# Fitting a nanobody to a Parcubacteria response regulator

The site on this two-component system response regulator, from the Parcubacteria group, poses a problem of mixed chemistry. Exposed phenylalanines and aliphatic side chains lie among acidic groups and lysines, so a binder has to cover greasy surface without stranding the neighbouring charges away from water. All structures and effects described here are computed predictions and may not reflect real binding.

Target sequence: MKVLVIDEDKFVINIYESEFHQQNIEVVAAFDGDDGWEKVKAEKPDLIIMELILFKINGFDLIKKIKNDKKLKNIPIVVCSSLNQQDDIDESMKLGALKYFSKQTYSLKQVTKEVLDILISLM

Starting nanobody: QVQLQESGGGLVQPGGSLRLSCAASGSISSILGTGWYRQPPGKQREWVATITNDGKIRYADSVKGRFAISRDNAKNTVYLQMNDLKPEDTAVYYCNAWTRTGDSWGQGTQVTVSS

The two are predicted to dock like this:
């Protein structure tokens, strides 16, 4: 199983790589919205974890691009973001995100656990 | 809706400086980030720099150390200070502001660097 993580913060990426490696899950990293778009097309991951504050292509536009693509729209998107206002959550869910986790209230380890449950349900 | 107006472009010699301005009006409280893009003659538009509403800043490698993006919240204006300009910086420069529901673009301002 393969998870794409899209976040500018290398510390966030490193935590997810460590946590998922312990579960024999491959992590593909992308550090901005352009890189995320290219890697979702190239890698066809089983799930995406993404920030909303992304450079080049912002996270809201990236959700739209993925969910409007016939081949990619069924890939689950989990948002894990420093944005925490209800309107950010609501718009992400409207655009097609499966779940939203605020970085202020959820640790990356907690998000990893929730994502593992989602991945098991896909099997 | 957000409306953007760029200004500050012009003709400058190599090694010179310009400051571009991007004044925002309309639904400015909805802006999550403002950035600069440029389109060189005969090339595709490329990203230059972005400042987010929480103050994170990132630059394209080609301009890092020479360009500086900043924001004046009182004037609802984002600036791009361009120093040590080179002929390859010649382009139409566009301002972009993004919200959770969409992007707004300015009409562009020409920057020409020639000896």
């Amino acid at each position: 199983m393969k998870v794409l993580v899209i976040d500018e913060d290398k510390f966030v990426i490193n935590i997810y790589e460590s946590e998922f490696h312990q579960q024999n899950i491959e992590v593909v990293a992308a550090f901005d919205g352009d890189d995320g778009w290219e890697k979702v097309k190239a890698e066809k991951p089983d799930l995406i974890i993404m920030e909303l504050i992304l450079f080049k292509i912002n996270g809201f536009d990236l959700i739209k691009k993925i969910k409007n693509d016939k081949k990619l729209k069924n890939i689950p998107i989990v948002v894990c973001s420093s944005l925490n206002q209800q309107d950010d959550i609501d718009e992400s869910m409207k655009l097609g995100a499966l779940k939203y986790f605020s970085k202020q209230t959820y640790s990356l380890k907690q998000v990893t656990k929730e994502v593992l449950d989602i991945l098991i349900s896909l099997m | 809706q957000v409306q953007l107006q760029e200004s500050g472009g012009g003709l400058v010699q190599p090694g010179g400086s310009l400051r571009l301005s991007c004044a925002a009006s309309g639904s400015i409280s909805s802006i999550l980030g403002t950035g600069w893009y440029r389109q060189p003659p005969g090339k595709q538009r490329e990203w230059v720099a972005t400042i987010t509403n929480d103050g994170k800043i990132r630059y394209a490698d080609s301009v890092k150390g020479r360009f500086a993006i900043s924001r004046d919240n009182a004037k609802n204006t984002v600036y791009l200070q361009m120093n040590d300009l080179k002929p390859e910086d010649t382009a139409v420069y566009y301002c972009n502001a993004w919200t959770r529901t969409g992007d707004s673009w300015g009409q562009g301002t020409q920057v020409t660097v020639s000896s």

Numbering runs sequentially along each chain, not by an antibody convention. Each mutant carries one substitution in the binder and is compared with the baseline, the best design up to that point.

## Thr50Arg

Binder Thr50, in CDR2, rests against Phe55 in a target loop, and this mutant makes it arginine. The predicted verdict on binding: much worse. The model cannot place the binder reliably, so there are no new contacts to read. A long, charged side chain is probably a poor fit where a compact one meets an aromatic ring. Thr50 stays.

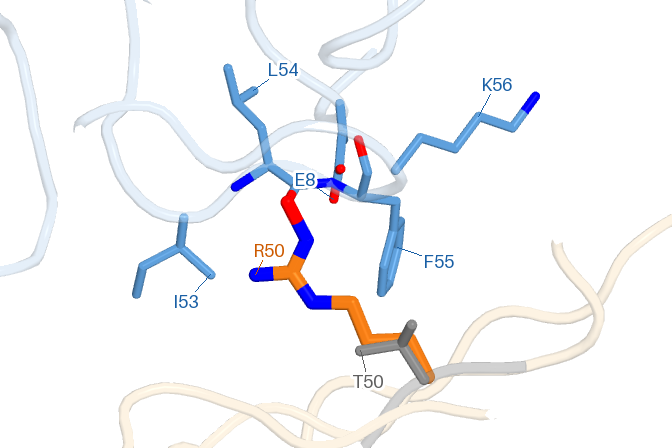
Thr50Arg near target Glu8, Ile53, Phe55 and Lys56, with the old side chain gray, the new one orange and target residues blue. Here and below, any dashes link polar atoms that lie close in one sampled model; the text follows the consensus of the predictions, so the two can differ.

## Arg100Lys

In CDR3, Arg100 lies against target Phe60, Asp87, Asp88 and Glu91, forming a salt bridge with Asp88. Lysine takes its place. The calculation suggests far poorer binding, and no dependable complex emerges. Since lysine keeps the positive charge, the likely loss is arginine's flat guanidinium group, which can donate hydrogen bonds in several directions.

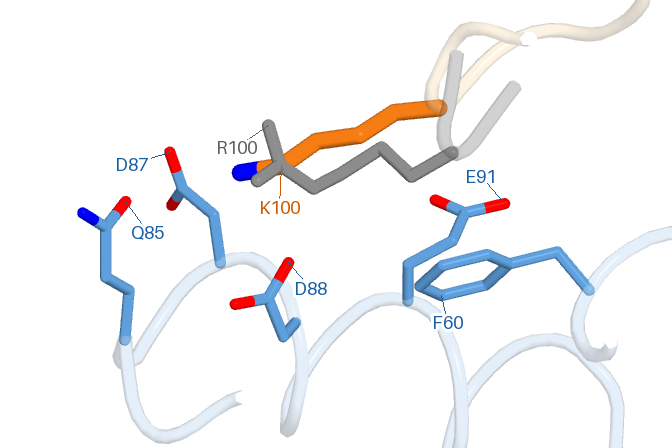
Arg100Lys, laid onto the earlier design's pose, with target Phe60, Asp87, Asp88 and Glu91.

## Arg58Lys

Binder Arg58, in CDR2, forms a salt bridge with target Glu8 and leans on Phe55. Against the baseline, the lysine mutant loses heavily on predicted affinity. Its docking is uncertain. A guanidinium can pair with a carboxylate while presenting a flat face to a ring, and lysine's shorter reach and compact amine may not manage both.

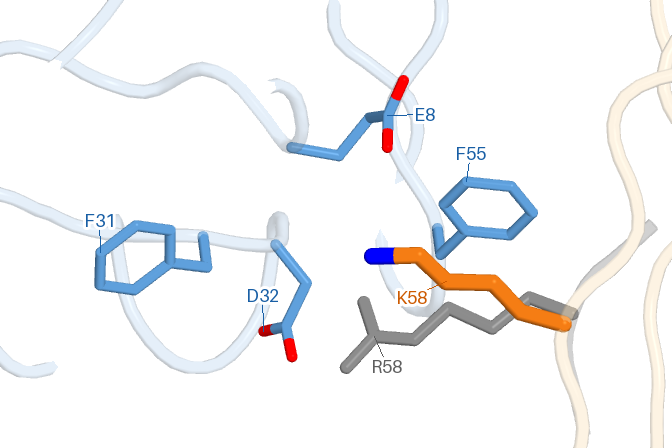
Arg58Lys beside target Glu8, Phe31, Asp32 and Phe55.

## Arg58Asn

Here the same arginine, spanning target Glu8 and Phe55, becomes asparagine. The substitution probably impairs binding severely, and the model finds no convincing arrangement. An amide can still donate hydrogen bonds, but this one is neutral and presumably too short to reach the acid.

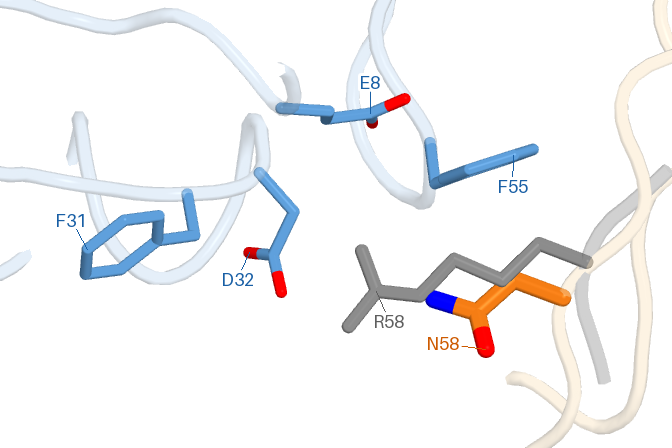
Arg58Asn with target Glu8 and Phe55.

## Leu32Ile

Leu32, in the binder's CDR1, touches target Phe60. With its isomer isoleucine in place, binding is expected to fall far below the baseline. The complex is too uncertain to show why. Size and hydrophobicity hardly change, so I suspect shape: branching at the beta carbon may disturb the loop or its approach to the ring.

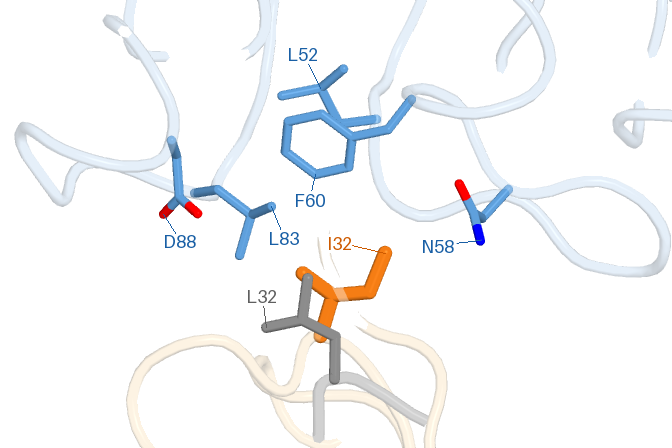
Leu32Ile near target Leu52, Asn58, Phe60 and Leu83.

## Arg100Tyr

Tyrosine replaces the arginine that lies between target Phe60 and the acidic cluster around Asp88. Modelled binding comes out much weaker than for the baseline, with no trustworthy placement. A phenol offers a flat surface and a hydrogen-bond donor, but no countercharge. Taken with the lysine mutant, this suggests a need for charge and shape together.

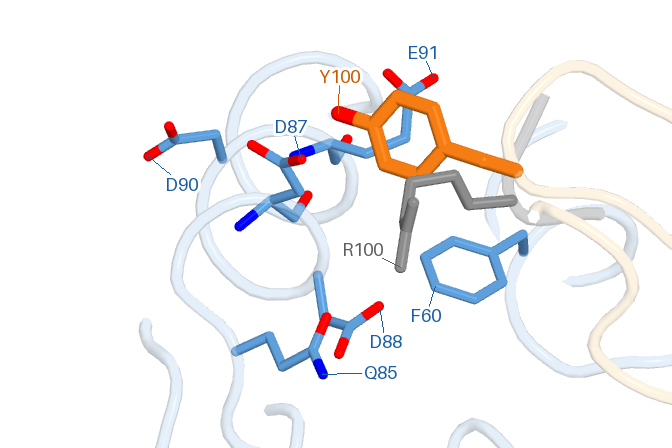
Arg100Tyr, laid onto the earlier design's pose, with target Phe60, Asp87, Asp88 and Glu91.

## Arg58Leu

This mutant puts leucine in place of binder Arg58, the partner of target Glu8 and Phe55. The computed verdict: binding is much worse. The binder's position is unresolved. Leucine could in principle cover a phenyl ring, but it has nothing to offer the glutamate. The starting design remains the baseline.

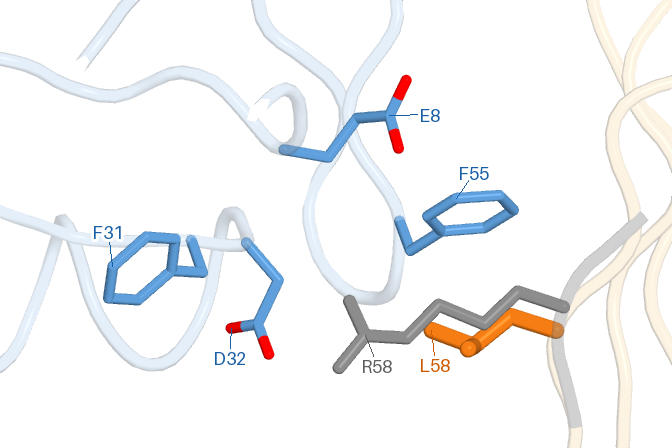
Arg58Leu with target Glu8 and Phe55.

## Thr52Ile

Binder Thr52, in CDR2, sits against target Ile53 and Phe55 and now becomes isoleucine. The prediction suggests better binding. Ile52 keeps the same partners, and binder Lys56 also comes into contact with target Phe55. Isoleucine retains threonine's beta branch while exchanging the hydroxyl for hydrocarbon, which plausibly suits these nonpolar neighbours. This mutant becomes the baseline.

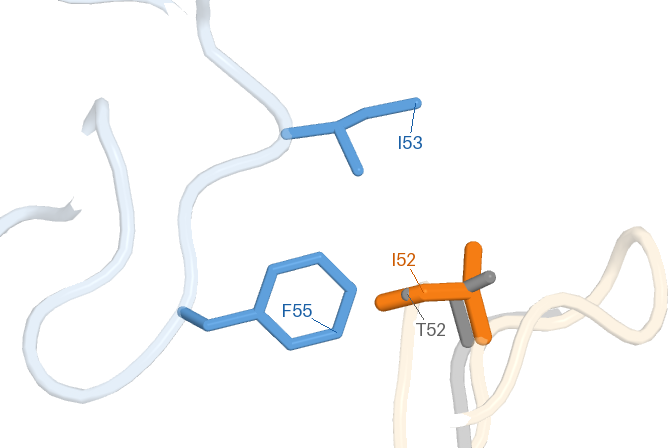
Thr52Ile against target Ile53 and Phe55.

## Leu32Phe

Binder Leu32, which contacts target Phe60, is enlarged to phenylalanine. Against the baseline, this mutant loses by a wide margin on predicted affinity. The new ring reaches target Asn58 and Leu83 as well as Phe60, but binder Trp98 gives up Phe60 and picks up Phe55. The extra bulk seems to rearrange the local packing. Neither rebranching nor enlargement suits this position, so leucine stays.

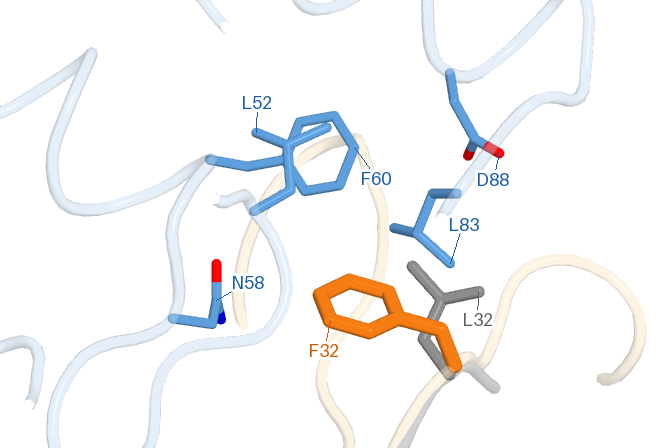
Leu32Phe among target Leu52, Asn58, Phe60 and Leu83.

## Thr99Met

Thr99, in CDR3, only grazes target Phe60. Changing it to methionine probably makes no real difference to binding. Met99 makes no persistent contact with the target, so its added hydrophobic surface apparently goes unused. The substitution is not carried forward.

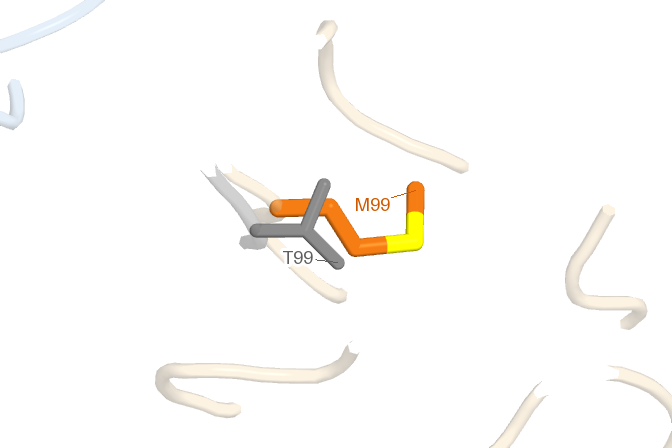
Thr99Met, with no target residue close enough to be drawn.

## Thr50Ser

Serine removes just a methyl group from binder Thr50, next to target Phe55. Binding is expected to drop far below the baseline. Ser50 still touches the ring, but binder Trp47 no longer does. The methyl may help hold this cluster together; with arginine also disfavoured, the position appears to need something close to threonine's size and shape.

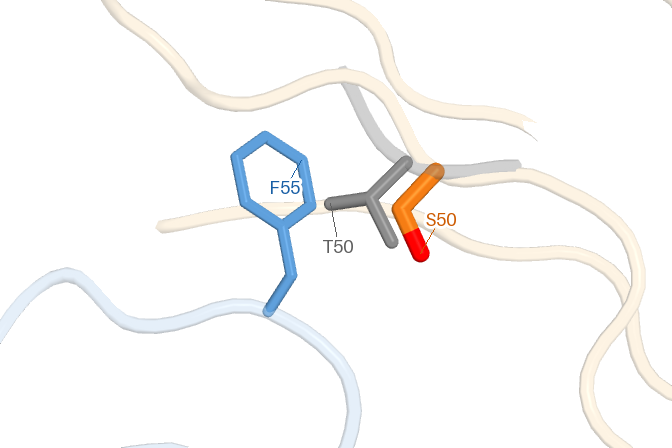
Thr50Ser beside target Phe55.

## Arg58Ile

Isoleucine replaces binder Arg58, which pairs with target Glu8 and flanks Phe55. Predicted binding comes out much weaker than for the baseline, and the model settles on no reliable complex. As with leucine, a branched hydrocarbon presumably cannot compensate for the missing salt bridge.

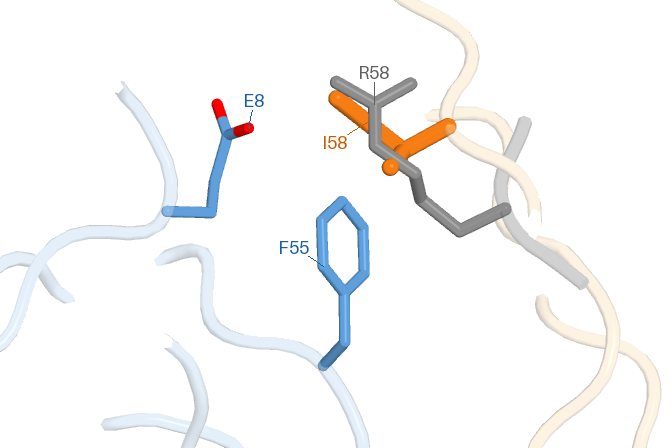
Arg58Ile with target Glu8 and Phe55.

## Arg58Met

Methionine, long and unbranched, now stands in for the arginine contacting target Glu8 and Phe55. The modelled verdict: much worse binding, with docking again in doubt. Methionine approximates arginine's flexible stem without its head group. Together with the lysine, asparagine, leucine and isoleucine mutants, this points to the guanidinium itself as the important feature.

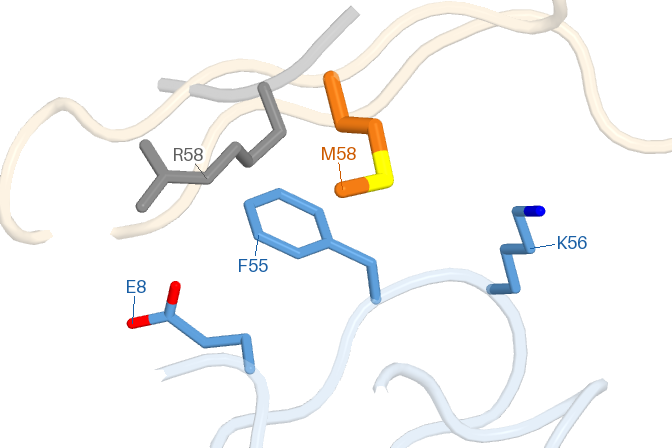
Arg58Met near target Glu8, Phe55 and Lys56.

## Lys56Arg

In the baseline, the binder's Lys56, in CDR2, forms a salt bridge with target Glu8 and touches Phe55. It becomes arginine. The calculation suggests better binding. Arg56 keeps the salt bridge, although the Phe55 contact goes. Its guanidinium may engage the carboxylate with better geometry, but the contacts alone do not explain the gain. Arg56 joins Ile52 in the baseline.

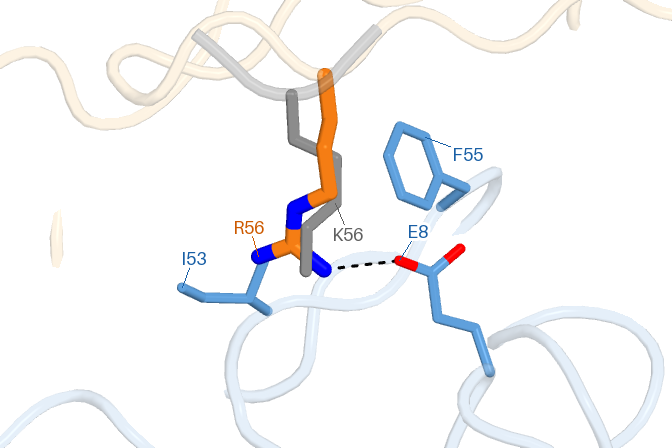
Binder Lys56Arg with target Glu8, Ile53 and Phe55.

## Asn53Phe

Binder Asn53, also in CDR2, has no lasting contact with the target, and this mutant makes it phenylalanine. Against the baseline, it wins on predicted affinity. The ring reaches target Leu83, probably burying additional nonpolar surface without sacrificing an existing interaction. Phe53 is carried forward alongside Ile52 and Arg56.

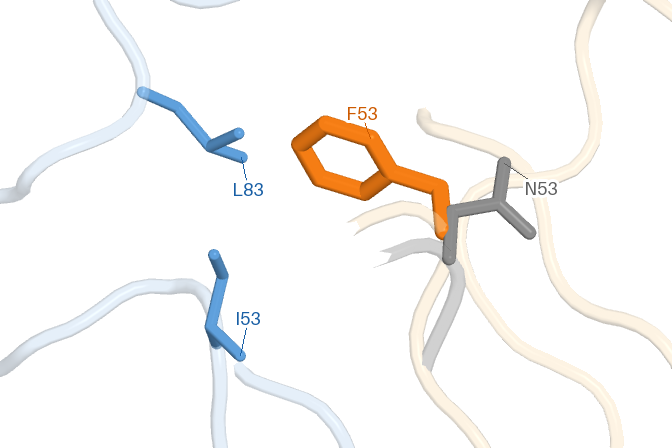
Binder Asn53Phe near target Ile53 and Leu83.

## Ile52Trp

Binder Ile52, lying against target Ile53 and Phe55, becomes tryptophan. This probably impairs binding greatly. The indole keeps those partners, adds target Leu52 and Asn58, and hydrogen-bonds to the backbone of target Leu54. Meanwhile, binder Trp98 loses target Phe60, and binder Asp103 loses its hydrogen bond to target Asn58. The position seems to welcome hydrocarbon only up to a size that leaves CDR3 undisturbed. Ile52 stays.

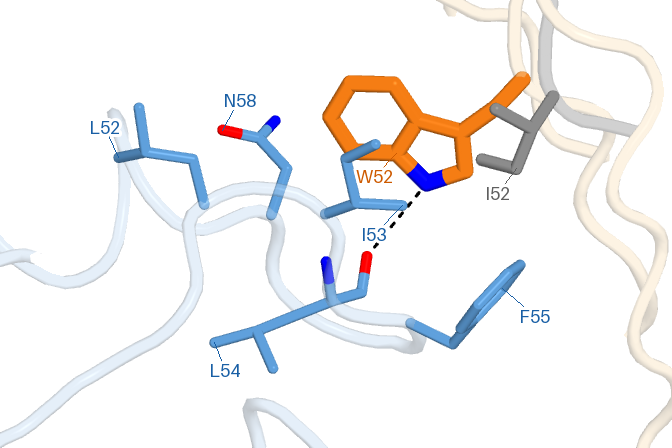
Binder Ile52Trp against target Leu52, Ile53, Leu54, Phe55 and Asn58.

## Trp98Tyr

Trp98, in CDR3, covers target Asn58 and Phe60 in the baseline. With tyrosine here, binding is expected to decrease sharply. Tyr98 retains Asn58 but loses Phe60, probably because the smaller ring cannot span both. That same Phe60 contact disappears in the Leu32Phe and Ile52Trp mutants, which strengthens the case that it matters. Tryptophan is retained.

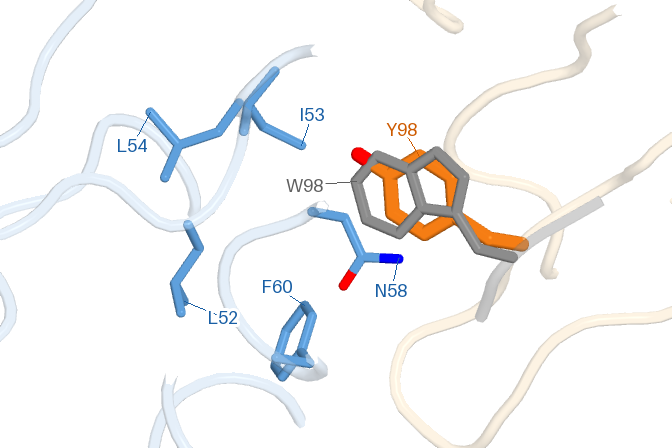
Trp98Tyr near target Leu52, Ile53, Asn58 and Phe60.

## Arg100Gln

Glutamine replaces binder Arg100, which still contacts target Phe60, Asp87, Asp88 and Glu91. Computed binding comes out much weaker than for the baseline, and no credible docking is found. Glutamine has a planar, hydrogen-bonding tip, but it is shorter and cannot form the salt bridge with Asp88.

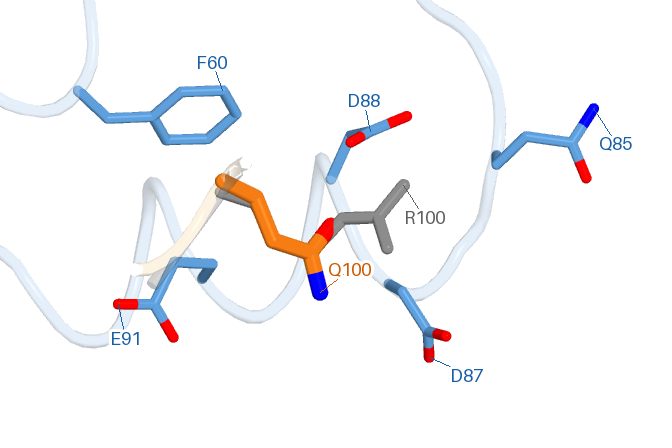
Arg100Gln with target Phe60, Asp87, Asp88 and Glu91.

## Arg100Lys with the revised CDR2

Lysine again replaces the arginine that touches target Phe60 and pairs with Asp88, this time with binder Ile52, Phe53 and Arg56 present. The predicted verdict: binding is much worse. The complex is once more poorly defined, so the gains in CDR2 apparently cannot make up for losing this guanidinium. The baseline stands.

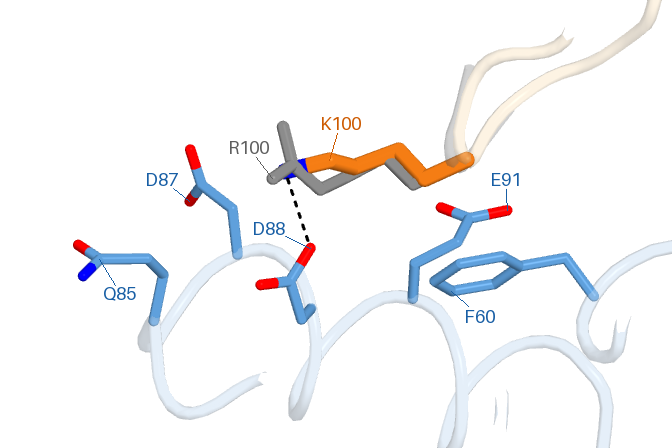
Arg100Lys with target Phe60, Gln85, Asp87, Asp88 and Glu91.

## Thr52Ile, Asn53Phe and Lys56Arg together

The best design overall carries these three CDR2 substitutions. It is predicted to bind far better than the starting nanobody, and its interface is modelled with confidence.

Final sequence: QVQLQESGGGLVQPGGSLRLSCAASGSISSILGTGWYRQPPGKQREWVATIIFDGRIRYADSVKGRFAISRDNAKNTVYLQMNDLKPEDTAVYYCNAWTRTGDSWGQGTQVTVSS

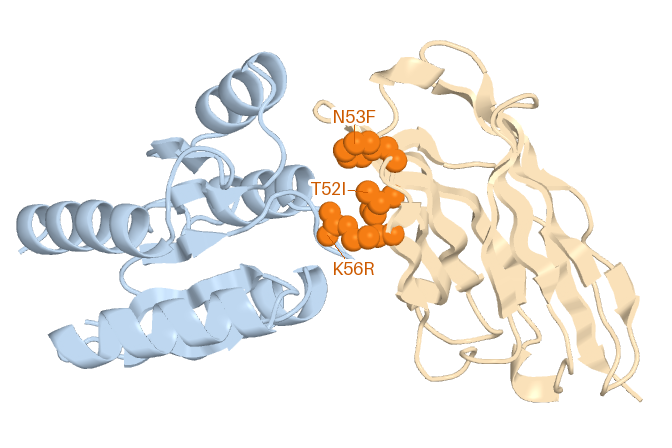
The whole final complex, with the target pale blue, the binder pale orange and side chains that differ from the start as orange spheres.

## What this target wants from a binder

The predictions favor closely fitted packing around the target's two exposed phenylalanines. Around Phe55, that means binder Trp47, a compact threonine at 50 and a medium-sized hydrophobe, isoleucine, at 52. Near Phe60, they favor the full indole of Trp98 and leucine at 32, even though Leu32 is not among the final design's direct contacts. Phenylalanine at binder position 53 extends the covered surface to target Leu83.

For the acidic groups, the predictions favor arginine: binder Arg56 and Arg58 for target Glu8, and Arg100 for the cluster around Asp88. Lysine fares worse at all three positions. Hydrogen bonds complete the interface, from binder Tyr37 to the backbone of target Lys56, from the backbone of binder Thr101 to target Lys64, and between binder Asp103 and target Asn58. Those binder residues are untested, as is the cost of Asp103 lying near the like-charged target Asp61.

The things to avoid, on these predictions, are replacing Arg58 or Arg100, resizing Thr50, reshaping Leu32, shrinking Trp98, and adding bulk at 32 or 52 that draws Trp98 away from target Phe60. Extra contacts appear to help only when the existing packing survives them.